Side-chain requirements of a minibinder against Bgt-50459

The surface that the binder covered on Bgt-50459, a protein from Blumeria graminis, consisted of loops and adjoining strands in which aromatic and aliphatic side chains lay among charged and polar ones. The binder was a helical minibinder of 94 residues that faced this surface with its second, third and fourth helices. All structures and binding outcomes described here were computed, and none was measured experimentally.

Target sequence: MKLFTYSEAITLFSILAPVTAMAIHQGPELIAAPNRNSDFSFYCRSGKSYNKNYLMGEVRDAINLIGESRTFLIHPEPFEEVQYQISGEQWFYPLQDGSRDHVVFTRDAQVAGVVHLMIRDNGERYYDPCIIT

Starting binder sequence: MEVLKEFYEKSKFPEIKMFAEEFLNLLAEEDTVEGLRAVVIDLIIELEKGKKRAEKYYKESKDKKEKKDWKEIIKEIEEMLKGAKEYKKELEAQ

Each trial made one edit to the best design so far, called the parent, and compared the variant with it.

In the first trial, with Glu15Ala in helix 2, the binder was predicted to bind the target less well than the parent. Glu15 had rested against target Phe72, and alanine still did, but binder Trp70 lost its contact with target Arg70. A methyl group offers much less surface than a glutamate side chain, which may have loosened the fit along this target loop. The edit was discarded.

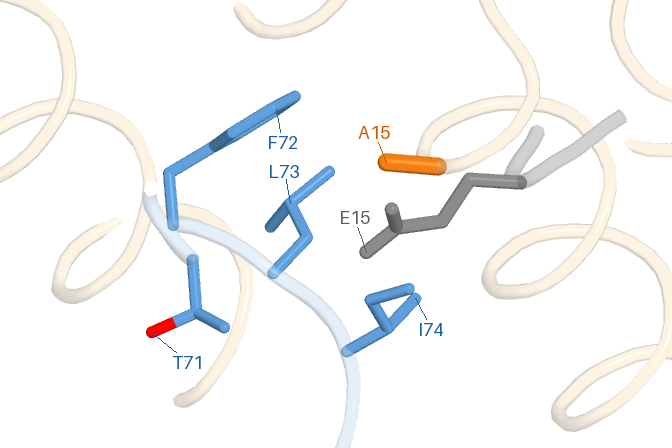
Glu15Ala beside target Thr71, Phe72, Leu73 and Ile74, with the old side chain in gray, the new one in orange and the target residues in blue. Here and below, any dashes link polar atoms that lie close in one sampled model; the text follows the consensus of the predictions, so the two can differ.

The second trial, Glu15Leu, was modelled as unfavorable for binding. Leucine kept the contact with target Phe72, and binder Tyr57 also reached that ring, while binder Trp70 again parted from target Arg70. Since neither a small nor a larger nonpolar residue matched glutamate, size alone seemed an unlikely explanation, and the starting design remained the parent.

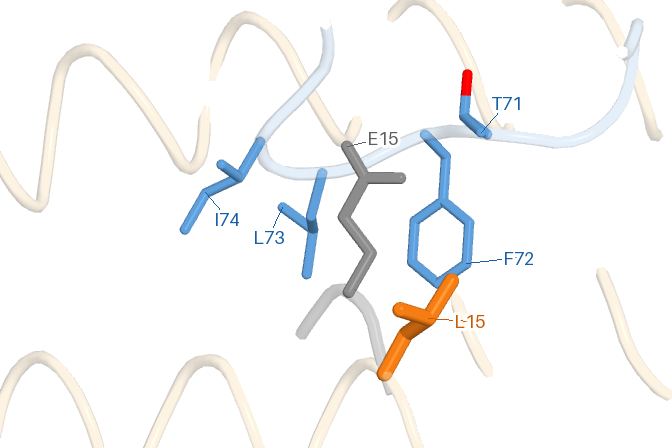
Glu15Leu beside target Thr71, Phe72, Leu73 and Ile74.

In the third trial, predicted binding by the Ile16Phe variant trailed that of the parent. Isoleucine at this helix 2 position had touched target Phe72, whereas phenylalanine met target Leu73 instead. Binder Glu22 lost its salt bridge to target Arg125, and like charges came together, with binder Glu46 near target Glu77 and binder Lys49 near target Arg125. The larger ring may have disturbed charge pairing across the interface. Isoleucine was retained.

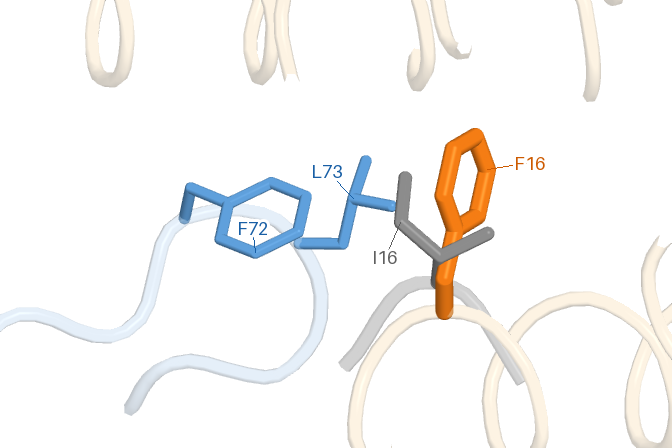
Ile16Phe with target Phe72 and Leu73.

The fourth trial's variant, Asp42Trp, lost heavily to the parent on predicted affinity. From helix 3, Asp42 had lain against target Ile119, Gly123 and Arg125 and formed a salt bridge with the arginine. With tryptophan, the binder could not be placed reliably on the target. The indole was perhaps too bulky for the site, although there were no dependable contacts to confirm this, and the edit was dropped.

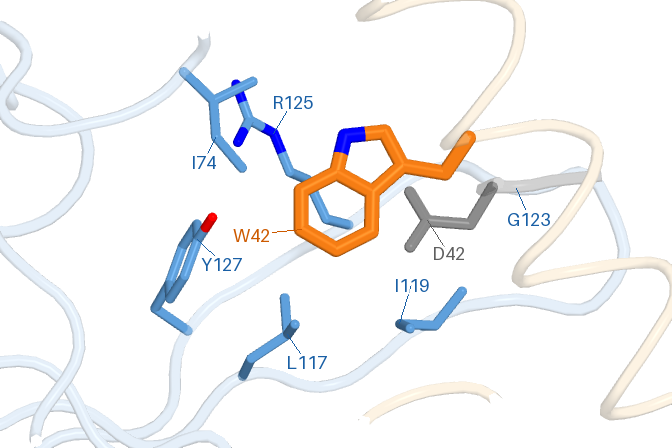
Asp42Trp among target Ile74, Leu117, Ile119, Gly123, Arg125 and Tyr127.

The Lys56Leu variant of the fifth trial was predicted to be a far weaker binder than the parent. Lys56, in helix 3, had made no consistent contact with the target, yet its replacement left the complex without a well-defined arrangement. The contacts did not explain this result. Lysine was kept.

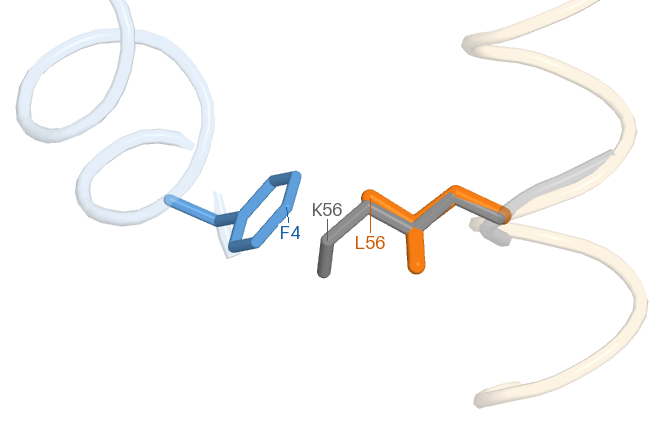
Lys56Leu with target Phe4, the variant superimposed on the parent's pose.

With Arg53Leu in place in the sixth trial, the binder was expected to bind far worse. Arg53 had extended from helix 3 to lie against target Phe72 and His75, hydrogen bonding to the backbone of the former and to the histidine, and forming a salt bridge with target Glu77. The variant yielded no trustworthy bound structure. Leucine can supply nonpolar surface but none of the polar interactions of a guanidinium group, and their removal probably accounted for the decline. The parent was unchanged.

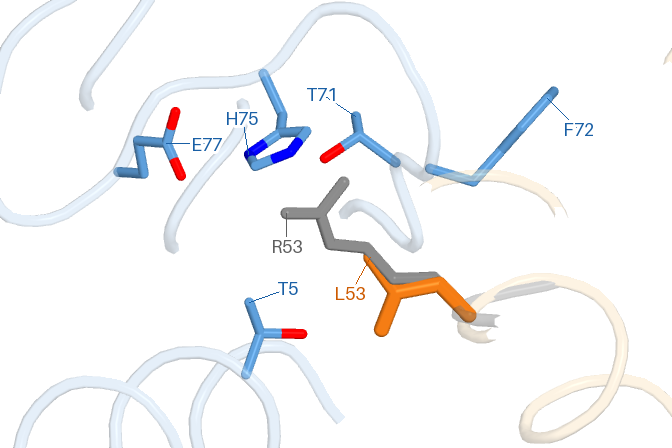
Arg53Leu with target Thr71, Phe72, His75 and Glu77, the variant superimposed on the parent's pose.

The seventh trial, Glu22Arg, was modelled as favorable for binding. The charge reversal in helix 2 gave up a salt bridge to target Arg125, and the arginine lay against target Ile74 and Pro94 as the binder shifted. Binder Leu26 gained contact with target Gly98 and Ser99, and binder Arg37 hydrogen bonded to the backbone of target Asp121. In exchange, binder Glu29 lost its salt bridge to target Arg100, and binder Ile41 left target Asn122 and Gly123. The longer side chain may have allowed a better overall seating. This variant became the parent.

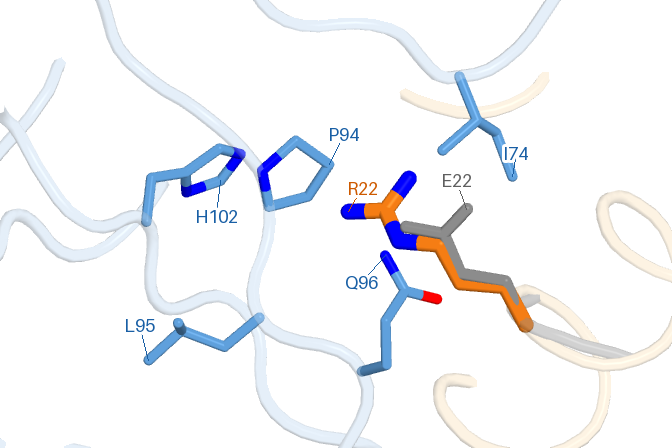
Glu22Arg with target Ile74, Pro94, Leu95, Gln96 and His102, the earlier binder superimposed on the new pose.

In the eighth trial, computed binding by the Ile77Thr variant fell far behind that of the parent. Ile77, in helix 4, had been one of the binder residues surrounding target Phe72, and the smaller, polar threonine only grazed the ring. Binder Ala54 and Tyr57 gained contact with that phenylalanine, while binder Arg22 came away from target Ile74 and Pro94. The ring appeared to need a substantial nonpolar partner on helix 4, and isoleucine was kept.

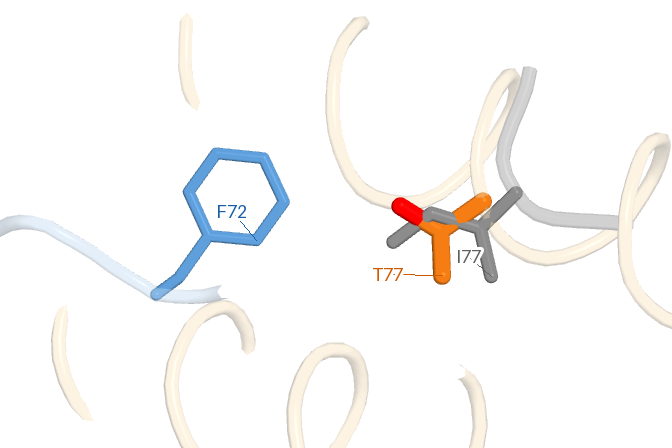
Ile77Thr beside target Phe72.

Against the parent, the ninth trial's Glu66Arg variant lost by a wide margin on predicted affinity. Glu66, also in helix 4, had formed a salt bridge with target Arg70, whereas arginine found no stable partner. Changes elsewhere were mixed, with binder Arg22, for example, gaining a hydrogen bond to target His102 but leaving target Ile74. Replacing a complementary charge with a like one was the most plausible cause, and the edit was not carried forward.

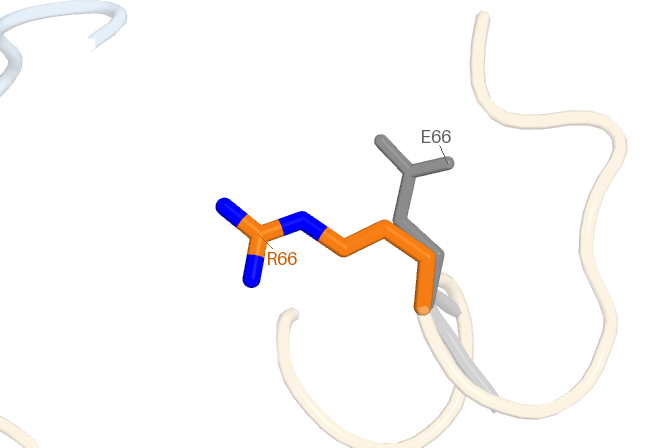
Glu66Arg, with the earlier binder superimposed on the new pose and no target residue near enough to be drawn.

The Asp42Leu variant of the tenth trial was predicted to be a stronger binder than the parent. In that parent, Asp42 touched target Leu117 and formed a salt bridge with target Arg125, whereas leucine settled against target Ile119 and Arg125. Farther away, binder Glu15 gained contact with target Thr71 and a hydrogen bond to the backbone of target Ile74, although binder Arg37 lost its bond to target Asp121. An isoleucine and the aliphatic stem of an arginine present a largely nonpolar surface, which leucine could plausibly cover without the bulk of tryptophan or the cost of burying a carboxylate. The edit joined Glu22Arg in the parent.

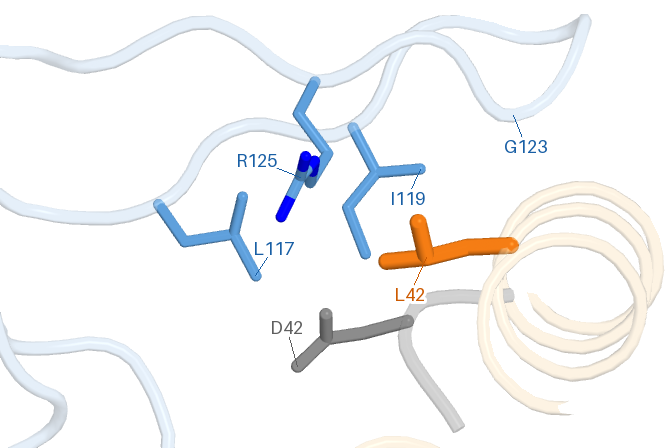
Asp42Leu among target Leu117, Ile119, Gly123 and Arg125.

In the eleventh trial, the binder carrying Glu15His was predicted to bind less well. By this stage Glu15 ran along the target loop from Thr71 to Ile74 and hydrogen bonded to the backbone of target Phe72, Leu73 and Ile74. Histidine kept only the contact with Phe72, and binder Glu60 lost a salt bridge to target Arg70. A carboxylate can accept hydrogen bonds from successive backbone amides, an arrangement that the imidazole apparently could not reproduce. Glutamate stayed.

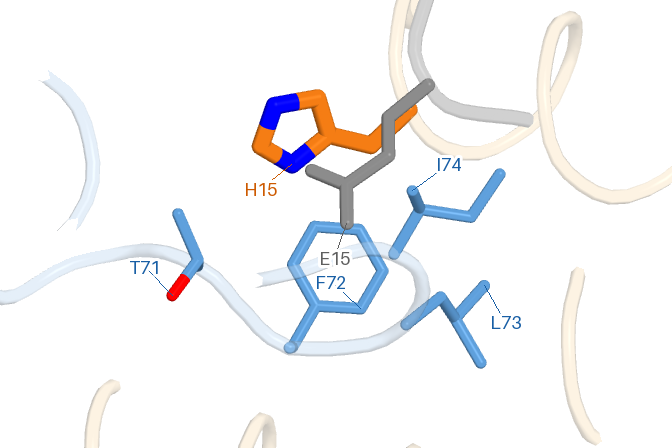
Glu15His beside target Thr71, Phe72, Leu73 and Ile74.

The twelfth trial, Gly50Lys, was computed to be unfavorable for binding. Glycine in helix 3 had scarcely reached target Phe72 and Leu73. Lysine hydrogen bonded to the backbone of the former, lay against the latter and formed a salt bridge with target Glu77. However, binder Glu15 lost its hold on target Thr71 and Phe72 and paired with target Arg70. The new interactions seemed to have come at the expense of more useful ones, and the edit was discarded.

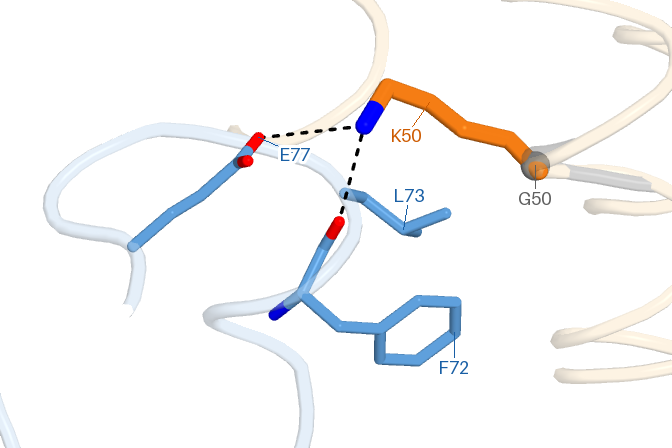
Gly50Lys with target Phe72, Leu73 and Glu77, the earlier binder superimposed on the new pose.

In the thirteenth trial, predicted binding by the Leu42Ser variant trailed that of the parent by a large margin. Leucine had covered target Ile119 and Arg125, while serine only brushed the arginine. This suggested that the earlier gain at position 42 had depended on nonpolar surface of a suitable size, since removing the charge with either the small serine or the large tryptophan had fared poorly. Leucine was retained.

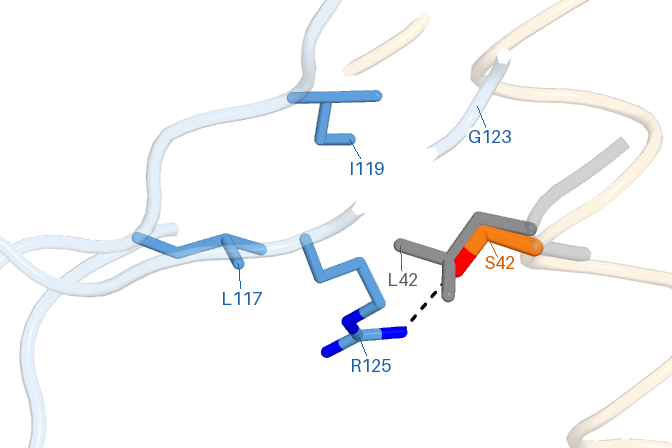
Leu42Ser among target Leu117, Ile119, Gly123 and Arg125.

The fourteenth trial repeated Glu15Leu on the current parent, and the variant lost on predicted affinity. Leucine stayed against target Thr71 and Phe72 but lacked the glutamate's hydrogen bonds to the loop backbone and its contacts with target Leu73 and Ile74. Binder Met18 also separated from target Ile74, and binder Arg53 from target His75. Nonpolar contact again appeared to be an inadequate substitute for the carboxylate, and the parent stood.

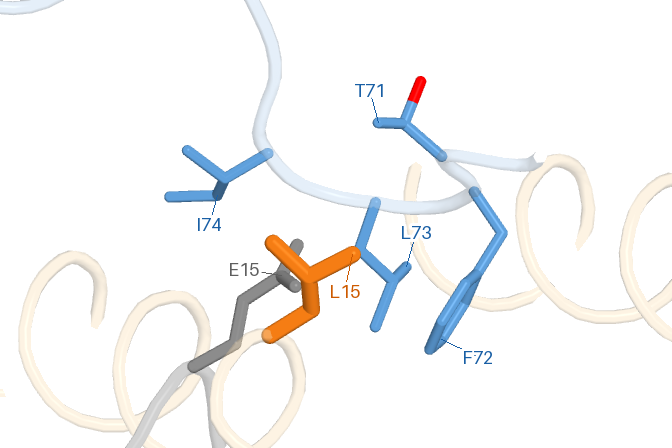
Glu15Leu with the target loop from Thr71 to Ile74.

The Leu26Ile variant of the fifteenth trial was modelled as a stronger binder than the parent. Both isomers reached from helix 2 to target Ser99 and Arg100, so the direct contacts did not explain the difference. Nearby, binder Arg22 gained a hydrogen bond to target His102, binder Asn25 replaced Glu29 in bonding to target Ser99, and binder Leu42 extended to target Gly123, while binder Tyr57 lost a backbone hydrogen bond to target Arg70. The beta-branched side chain may have adjusted how the helix sat against the loop. The edit was carried into the parent.

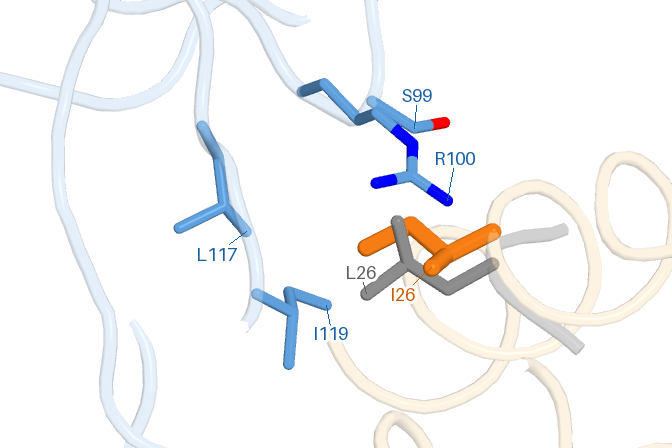
Leu26Ile with target Ser99, Arg100, Leu117 and Ile119.

With Glu29Lys in place in the sixteenth trial, the binder was expected to bind far worse. In this parent Glu29, in helix 2, again formed a salt bridge with target Arg100, but lysine made no lasting contact. Binder Arg22 and Asn25 lost interactions with target Ser99, and new bonds from binder Arg53 to target Phe72 and Glu77 evidently did not compensate. A positive charge was probably unsuitable so near the target arginine, and the edit was dropped.

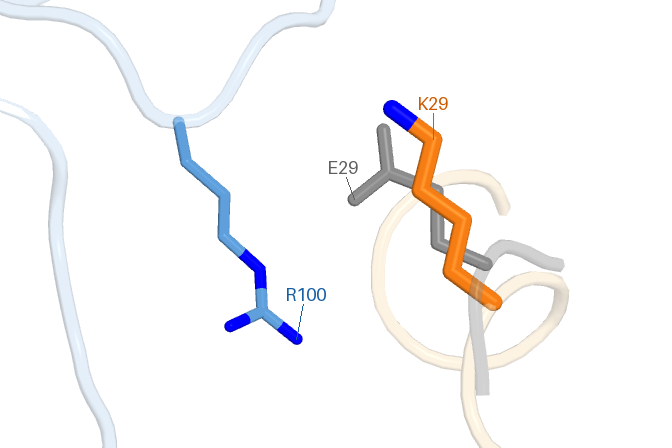
Glu29Lys beside target Arg100.

The seventeenth trial, Glu30His, was predicted to be strongly unfavorable for binding. Glu30, in the loop after helix 2, had also formed a salt bridge with target Arg100, and the histidine variant could not be positioned on the target with any certainty. Because histidine is mostly neutral, the result suggested that losing this acid was costly even without a charge reversal. Glutamate was kept.

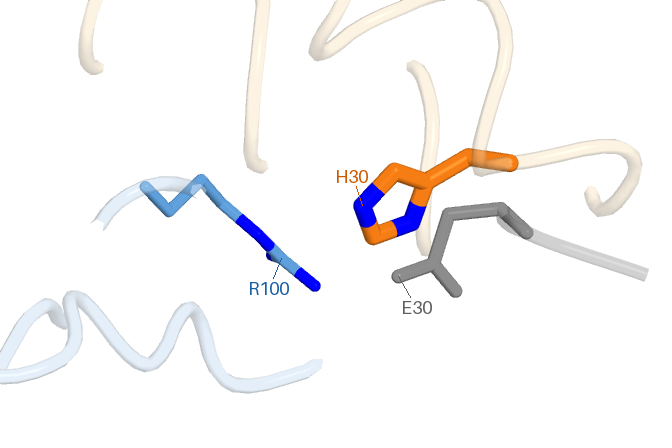
Glu30His beside target Arg100.

The best design overall was that of the fifteenth trial, which combined Glu22Arg, Leu26Ile and Asp42Leu. It was predicted to bind far better than the starting design, and its interface was modelled with confidence.

Final binder sequence: MEVLKEFYEKSKFPEIKMFAERFLNILAEEDTVEGLRAVVILLIIELEKGKKRAEKYYKESKDKKEKKDWKEIIKEIEEMLKGAKEYKKELEAQ

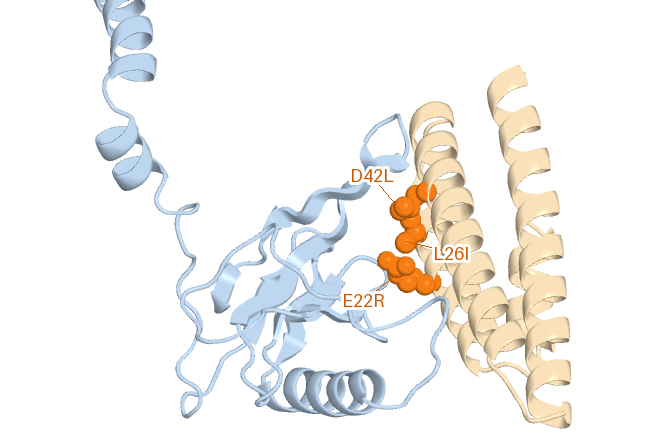
The whole final complex, with the target in pale blue, the binder in pale orange and the side chains that differ from the starting design as orange spheres.

Taken together, the predictions favored a binder that enclosed target Phe72 in nonpolar surface and hydrogen bonded to the backbone around it. Binder Ile16, Trp70, Ile73 and Ile77 surrounded the ring, with Phe19 against target Leu73 and Ile74, although among these only positions 16 and 77 were tested, and both preferred isoleucine to the alternative tried. Glutamate at binder position 15 and arginine at 53 supplied polar bonds to the same loop. Acidic side chains were favored at binder positions 29 and 30, facing target Arg100, and at 66, facing target Arg70. Target Arg125 was different, because the design improved on giving up its salt bridges from binder positions 22 and 42, while binder Glu46 paired with it in the final model. The preferred residues were a medium-sized aliphatic one, leucine, at 42 against target Ile119 and Arg125, arginine at 22 reaching target Ser99 and His102, and isoleucine at 26 beside target Ser99 and Arg100.

The predictions argued against replacing the acids that faced target Arg70 and Arg100 with basic residues or histidine, placing bulky aromatics at binder positions 16 or 42, or using small polar residues at 42 or 77. They also favored leaving binder Gly50 and Lys56 in place, although neither made much direct contact with the target.